The target is a DUF4102 domain-containing protein from Burkholderiaceae.

Target sequence: MIEHTNTPQGQSGATDVQAPDTKPGLYYVSAVTSGGRKWWPMLGPFPDDHAAAIRKIDAVRKLACELDPRGCWYSYGTVRIEHQENPPQGALNKHLL

Starting minibinder: DEREALLRLARAYLALGYDADDPPGFPYYLRRIYRVPLPDGRTAEVDAYGPPTPEELANPTVERPPENVPSPRAMIAFLEAQ

Here is the predicted structure of the unmutated complex.
């Protein structure tokens, strides 16, 4: 995987190219701070279901931004972690699940 | 720390002359892959969309952003008021 933290990959409408992965694991919608230094799960886990997480990205961004102006400036997307006991819970689970 | 990072970012945007009032908002979002640490020492990849960095704003290539993003001036005011 090539890191692209400061150069766009030349994508326009990049949300259209996010095809679900079939890799097993716990998928989340995640927020990432400006510059990539901090991140946290916003919604999930979605066990083995990347598509479910993808479908919620826009809803998470909208609600996070409504609750806190800082949320308007974060990056939102998906992350996969390995299956584990007592997985982290998304910060907006009570609002959107 | 996040507050300080956002203040530095907003000031960097203003230094480049980008303010939501004219023109409003950020011009586009960009997809980036972030490598982030997990508590167990492994890394994960977050495939995420967010506002352009100041460097990316200097070389605009994409569509205009969502309309509800607060301006750099509004963000600074919010952070300084909390």
């Amino acid at each position: 995987m090539i890191e692209h933290t400061n150069t766009p990959q030349g994508q326009s409408g990049a949300t259209d190219v996010q095809a679900p992965d079939t890799k097993p694991g716990l998928y989340y919608v995640s927020a990432v701070t400006s510059g990539g230094r901090k991140w946290w799960p916003m919604l999930g886990p979605f066990p083995d279901d990347h598509a479910a997480a993808i479908r919620k990205i826009d809803a998470v961004r909208k609600l996070a931004c409504e609750l806190d102006p800082r949320g308007c400036w974060y990056s939102y997307g998906t992350v996969r972690i390995e299956h584990q006991e007592n997985p982290p819970q998304g910060a907006l689970n009570k609002h959107l699940l | 720390d996040e507050r300080e990072a956002l203040l530095r970012l907003a000031r960097a945007y203003l230094a480049l002359g980008y303010d939501a009032d004219d023109p409003p908002g950020f011009p586009y979002y960009l997809r980036r892959i972030y490598r982030v640490p997990l508590p167990d020492g492994r890394t994960a990849e977050v495939d995420a969309y967010g506002p352009p960095t100041p460097e990316e704003l200097a070389n605009p290539t994409v569509e205009r952003p969502p309309e509800n993003v607060p301006s750099p001036r509004a963000m600074i005011a919010f952070l300084e008021a909390q």

Every structure and outcome here is a computational prediction, and nothing has been measured at the bench.

The first candidate puts tyrosine in place of Gly50, on the binder's second strand, and underperforms the starting design in silico. The glycine only grazes the target's Arg61, Tyr74 and Ser75, and with tyrosine the model cannot place the binder reliably. Glycine has no side chain, so a reasonable inference is that this spot has little room for a ring. The starting design remains the current lead.

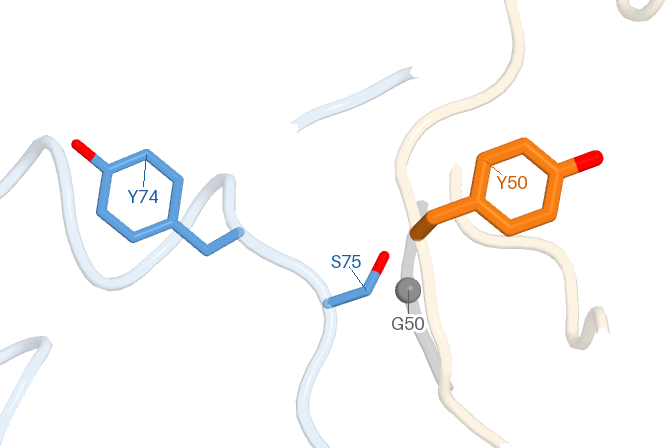
Tyrosine in place of Gly50, with the old residue in gray, the new one in orange and the target's Tyr74 and Ser75 in blue. The close-ups each come from a single predicted structure, whose polar contacts are dashed; the text goes by what most predictions agree on, which may be fewer bonds.

With histidine in place of Tyr13, the next candidate is a poorer predicted binder than the current lead. Tyr13 reaches from the binder's first helix to rest against the target's Trp73, while the mutant has no dependable docking arrangement. Histidine is aromatic too, but smaller and more polar, and probably covers tryptophan's broad face less well.

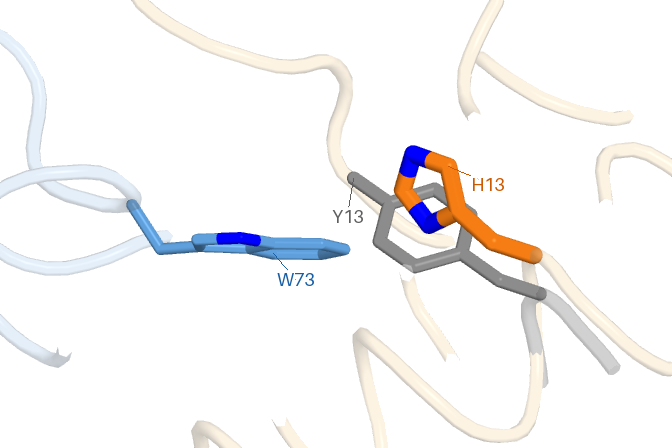
Histidine in place of Tyr13, beside the target's Trp73.

Two mutations come together next, arginine in place of Glu55 and aspartate in place of Met75, and the modelled interface deteriorates. Glu55, in the binder's second helix, has no lasting contact with the target, whereas Met75, in the third, lies against the target's Pro69 and Trp73. The mutant's placement is uncertain. Pressing a charge against those nonpolar rings would plausibly be costly, although neither mutation is tested alone.

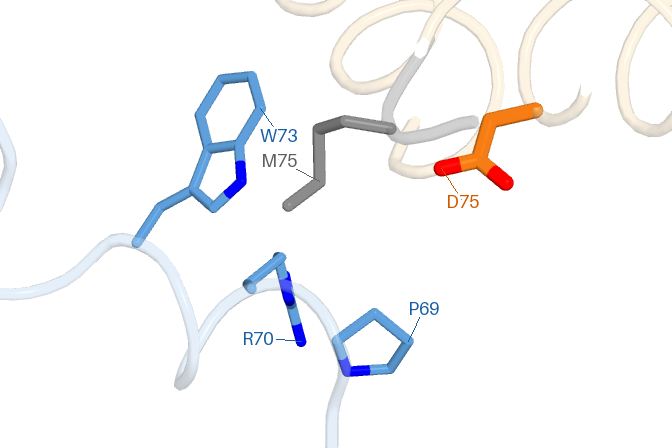
Aspartate in place of Met75, laid onto the earlier design's pose, with the target's Pro69, Arg70 and Trp73.

Arginine in place of Ile33 makes the design less likely to bind, by the model. This residue of the binder's first strand merely brushes the target's Gln9, and the mutant yields no trustworthy complex, so contacts explain little. Branched side chains like isoleucine's favor strands, and the cost may lie in the binder's own fold.

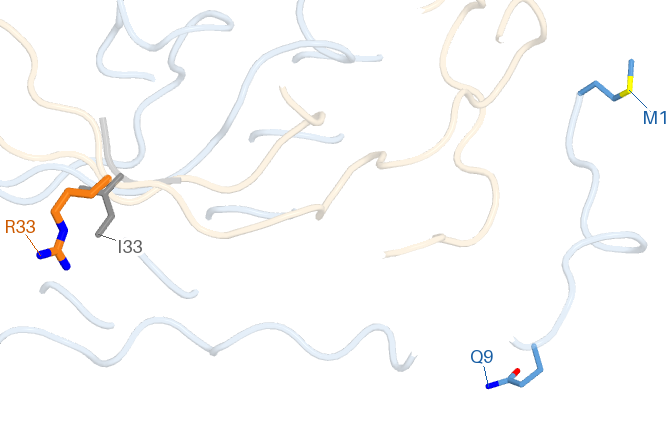
Arginine in place of Ile33, with the target's Met1 and Gln9.

A candidate with isoleucine in place of Leu6 and alanine in place of Tyr34 underperforms in silico. In the current lead, Leu6 on the first helix meets the target's Arg70 and Trp73, and Tyr34 on the first strand covers the target's Val32 and Gly36. The mutant cannot be positioned with confidence. Isoleucine changes the branching at one patch and alanine removes a whole ring from the other, so either could be responsible.

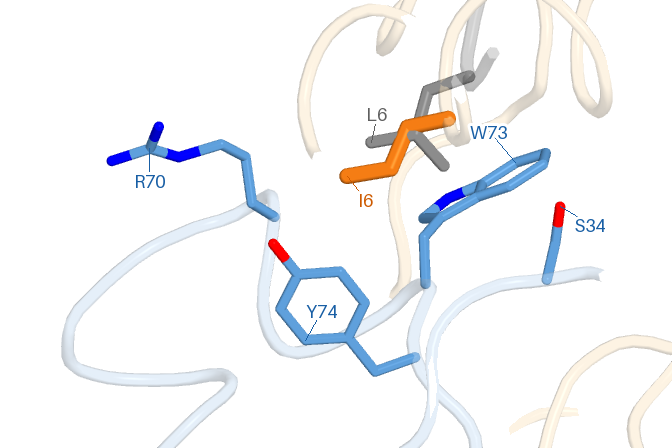
Isoleucine in place of Leu6, with the target's Ser34, Arg70, Trp73 and Tyr74.

When leucine in place of Phe26 is paired with threonine in place of Glu56, the modelled interaction gets weaker. Phe26, in a binder loop, is another residue leaning on the target's Trp73, while Glu56 in the second helix has no regular partner on the target. No clear binding mode emerges for the mutant. Lost ring-to-ring packing is a tempting explanation, but the two mutations cannot be separated here.

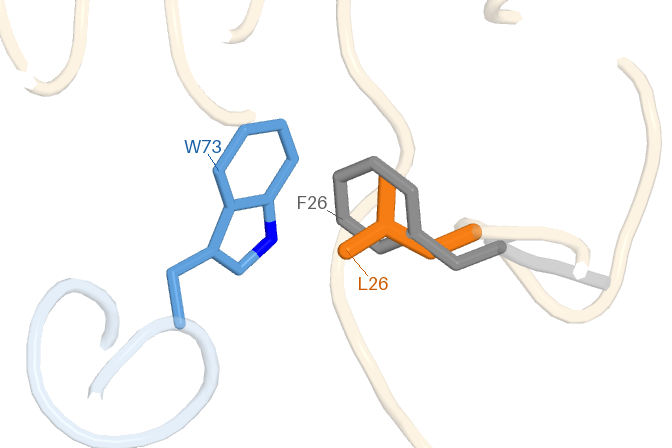
Leucine in place of Phe26, with the target's Trp73.

Glutamine in place of Glu56, on its own, gives a poorer predicted binder. The glutamate has no persistent target contact to lose, yet the model becomes unsure where the binder sits. Contacts do not explain this, though the lost negative charge may matter. It is also a reason not to blame the previous result on binder position 26 alone.

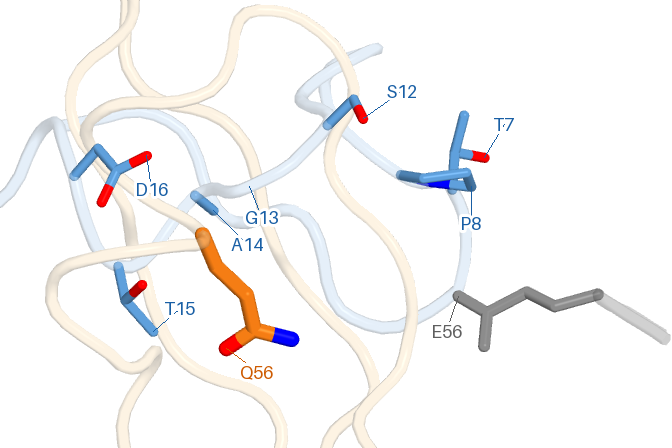
Glutamine in place of Glu56, laid onto the earlier design's pose, with target residues including Thr7, Pro8 and Asp16.

With phenylalanine in place of Asp47 and lysine in place of Glu55, the modelled interface deteriorates sharply. Asp47, on the binder's second strand, shares a backbone hydrogen bond with the target's Thr78, and the mutant has no reliable pose to compare. Phenylalanine could in principle make the same bond, so its bulk, the lost charge or the charge reversal in the binder's second helix may be at fault.

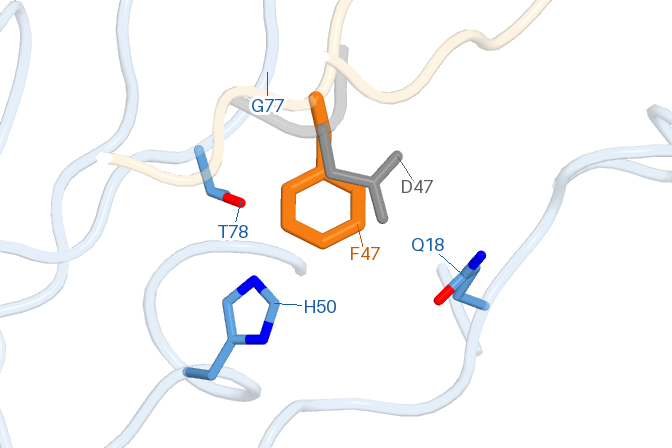
Phenylalanine in place of Asp47, with the target's Gln18, His50, Gly77 and Thr78.

Glutamate in place of Pro37 leaves predicted binding about the same. Either residue, on the binder's first strand, only skims the target's Trp39, which may be why such different side chains are tolerated. The mutation is not kept, and the starting design is still the current lead.

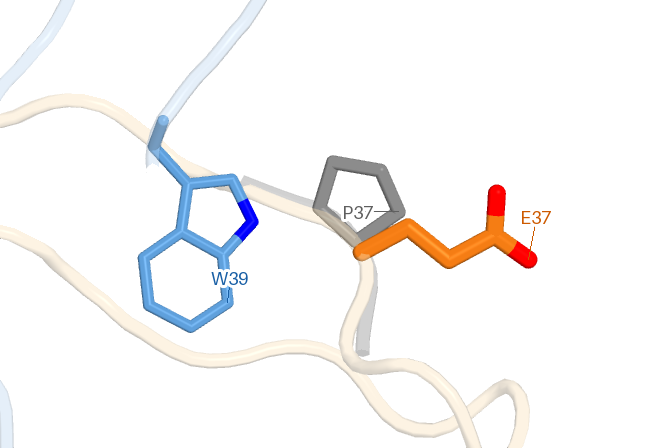
Glutamate in place of Pro37, near the target's Trp39.

The next candidate carries aspartate in place of Glu2 and threonine in place of Leu38, and it outperforms the current lead in silico. Glu2, in the binder's first helix, rests on the target's Thr33 and Tyr74, hydrogen bonds to that tyrosine and forms a salt bridge with the target's Arg70. The shorter aspartate keeps only the Thr33 contact. On the binder's first strand, Leu38 sits against the target's Trp39 and Ile81, whereas threonine just reaches Ile81.

Both positions therefore lose contacts, but the binder also shifts, bringing its Leu6 against the target's Ser34. Smaller side chains may let the whole binder settle more comfortably, though neither mutation can be credited alone. Both are carried forward in what is now the current lead.

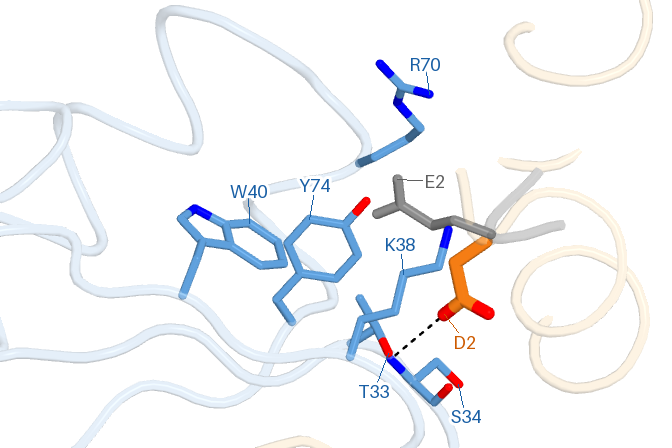
Aspartate in place of Glu2, with target residues including Thr33, Ser34, Arg70 and Tyr74.

Isoleucine in place of Tyr49 weakens the modelled interaction. At this position on the binder's second strand, both residues make backbone hydrogen bonds to the target's Arg61 and Tyr76. Farther away, the binder's Asp2 leaves the target's Thr33, and the binder's Leu6 moves from target Ser34 to Trp73. Since the backbone bonds survive, the tyrosine side chain seems to contribute something of its own.

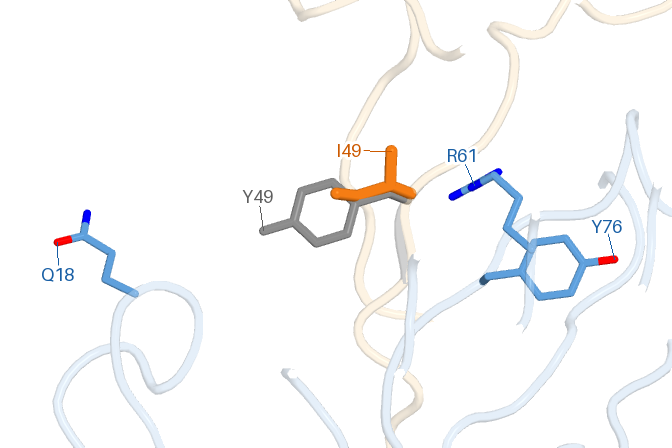
Isoleucine in place of Tyr49, with the target's Gln18, Arg61 and Tyr76.

At the binder's C-terminus, asparagine in place of Gln82 produces a poorer predicted binder. Glutamine lightly touches the target's Arg70, and the shorter amide has no consistent contact. Elsewhere, the binder's Leu6 trades target Ser34 for Trp73, its Tyr29 gains a hydrogen bond to the backbone of target Cys72, and its Arg42 gains a salt bridge to target Glu82. These changes offer no clear explanation, and show that added contacts need not improve a prediction.

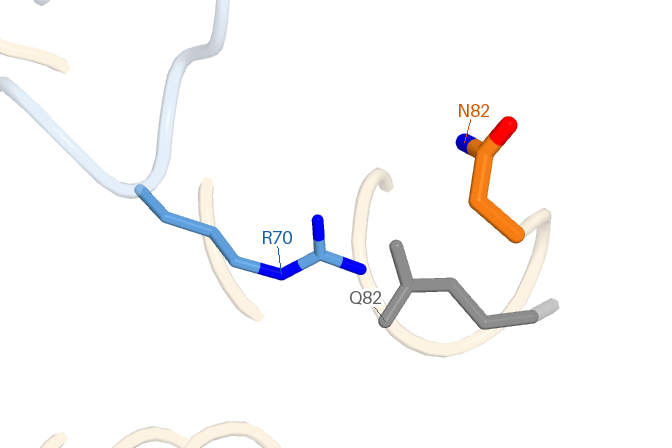
Asparagine in place of Gln82, with the target's Arg70.

A candidate with threonine in place of Arg42 performs about as well as the current lead in silico. The arginine, on the binder's second strand, has only a glancing contact with the target's Glu82, and threonine has no steady partner. Their salt bridge in the starting design thus looks dispensable for Arg42 and Glu82. The binder's Leu6 again picks up the target's Trp73, so that contact alone is a poor guide to the outcome. The mutation is not kept.

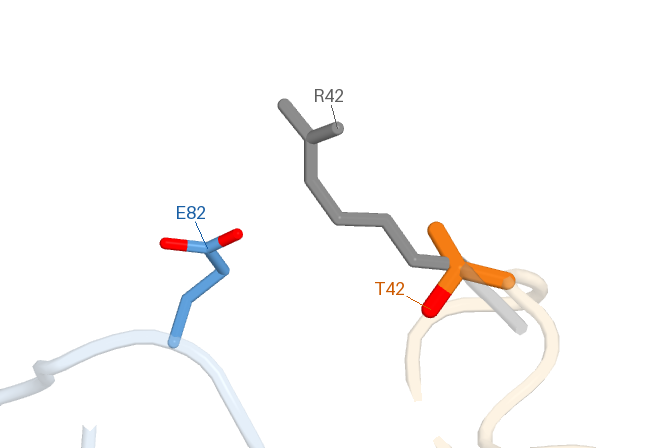
Threonine in place of Arg42, with the target's Glu82.

Combining asparagine in place of Tyr34 with isoleucine in place of Val46 makes the design far less likely to bind, by the model. In the current lead, Tyr34 spreads over the target's Ile2, Val32, Gly36 and Ser75, while Val46 on the second strand meets the target's Val32 and Val79. The model finds no convincing fit for the mutant. A small polar amide may leave this largely nonpolar patch uncovered, and isoleucine may crowd it. Both candidates lacking the Tyr34 ring fare worse, but each carries a second mutation.

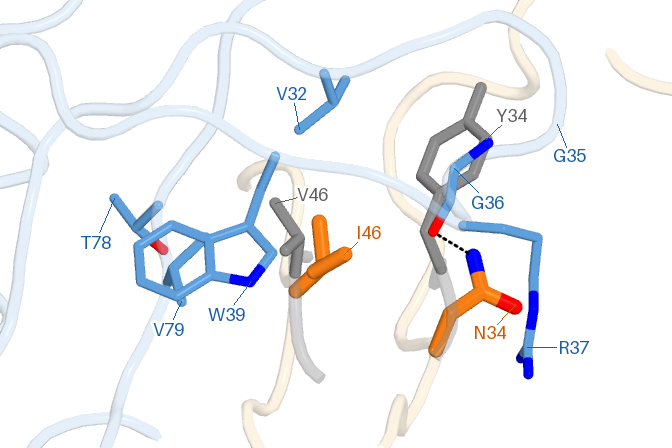
Asparagine in place of Tyr34 and isoleucine in place of Val46, with target residues including Val32, Gly36, Trp39 and Val79.

With aspartate in place of Asn59, the modelled interface improves greatly. Neither residue, in a binder loop, makes sustained contact with the target. Elsewhere, the binder's Tyr49 gains a hydrogen bond to the backbone of target Asp16, while its Asp47 loses one to target Gln18 and its Pro70 loses a backbone bond to target Trp73. That exchange hardly explains so large a gain. Because the two side chains are similar in shape, the added negative charge may act indirectly, through loop conformation or longer-range electrostatics. This candidate becomes the current lead.

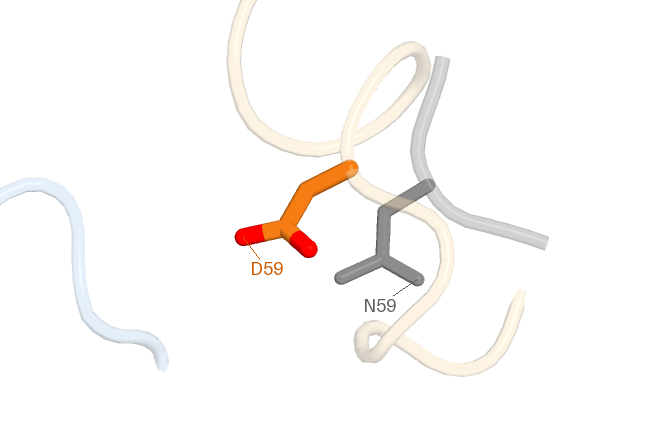
Aspartate in place of Asn59, with no target residue near enough to be drawn.

Histidine in place of Tyr29 gives a much poorer predicted binder. The tyrosine, in a binder loop, lies against the target's Arg61, and histidine exchanges that packing for a hydrogen bond to the same residue. Tyrosine's electron-rich ring is generally a good partner for arginine's flat, positively charged tip, and a hydrogen bond that competes with water may be an inadequate substitute.

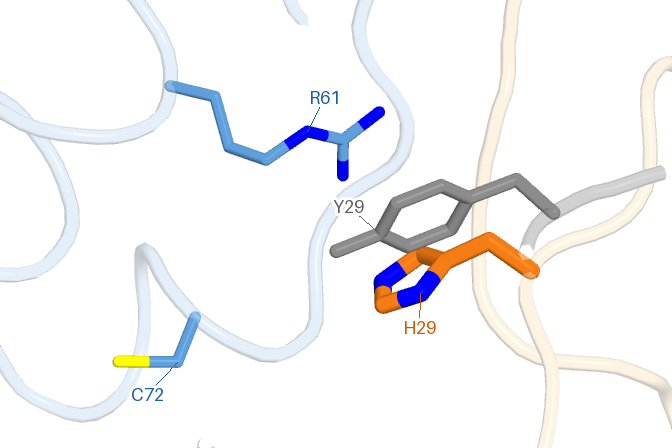
Histidine in place of Tyr29, with the target's Arg61 and Cys72.

With methionine in place of Phe26, the modelled interaction gets much weaker. Phenylalanine presses on the target's Trp73, but methionine holds no stable contact. The binder's Asp47 also regains a hydrogen bond to the target's Gln18, while the binder's Arg31 loses its packing there. This single mutation suggests that hydrophobicity is not enough and that a flat, rigid ring matters, which also fits the earlier candidate with leucine here.

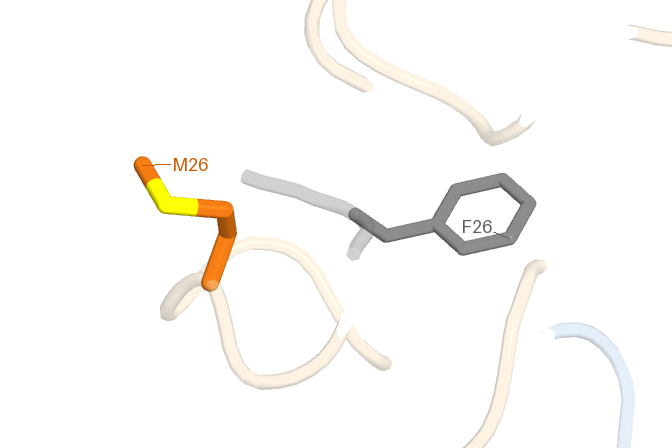
Methionine in place of Phe26, with the old binder laid onto the new pose and no target residue near enough to be drawn.

The best design overall carries aspartate in place of Glu2, threonine in place of Leu38 and aspartate in place of Asn59. It is a far better predicted binder than the starting design, and its interface is modelled with confidence.

Final sequence: DDREALLRLARAYLALGYDADDPPGFPYYLRRIYRVPTPDGRTAEVDAYGPPTPEELADPTVERPPENVPSPRAMIAFLEAQ

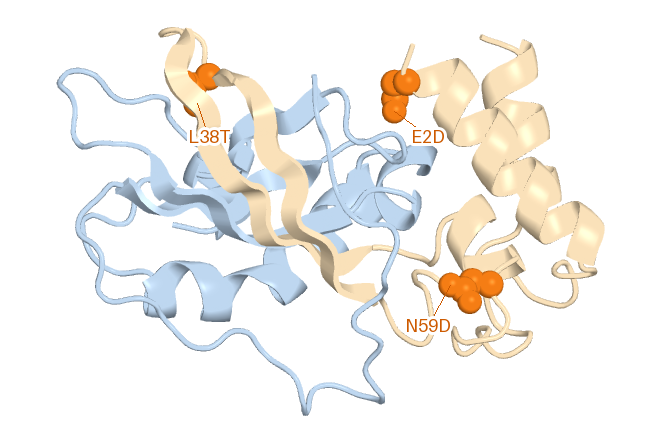
The whole final complex, with the target in pale blue, the binder in pale orange and the side chains that differ from the start as orange spheres.

The predictions favor a binder that surrounds the target's Trp73 with nonpolar and aromatic side chains, here Leu9, Ala10, Tyr13, Phe26, Pro51, Pro70, Pro72 and Met75. Single mutations support large rings at binder positions 13 and 26 most directly. Next to them, the binder's Leu6, Phe78 and Leu79 extend the cover across the target's Pro69, Arg70 and Tyr74.

They also favor a binder strand whose positions 47 and 49 pair, backbone to backbone, with the target's Thr78 and Tyr76. Tyrosine suits binder position 49, where it reaches the target's Asp16 and Gln18, and position 29, where it lies against the target's Arg61. The binder's Tyr34, Val36 and Val46 supply a ring and compact hydrophobic groups for the target's Val32, Trp39 and Val79, although their separate contributions are untested.

Around the edges, the model prefers the shorter pair Asp2 and Thr38, taken together, and acidic residues at binder positions 56 and 59, while tolerating the mutations tried at 37 and 42. It disfavors a bulky ring at binder position 50, arginine at 33, a shorter amide at 82 and possibly a charge at 75. Its most consistent warning is against trading the binder's interface aromatics for smaller or more flexible side chains.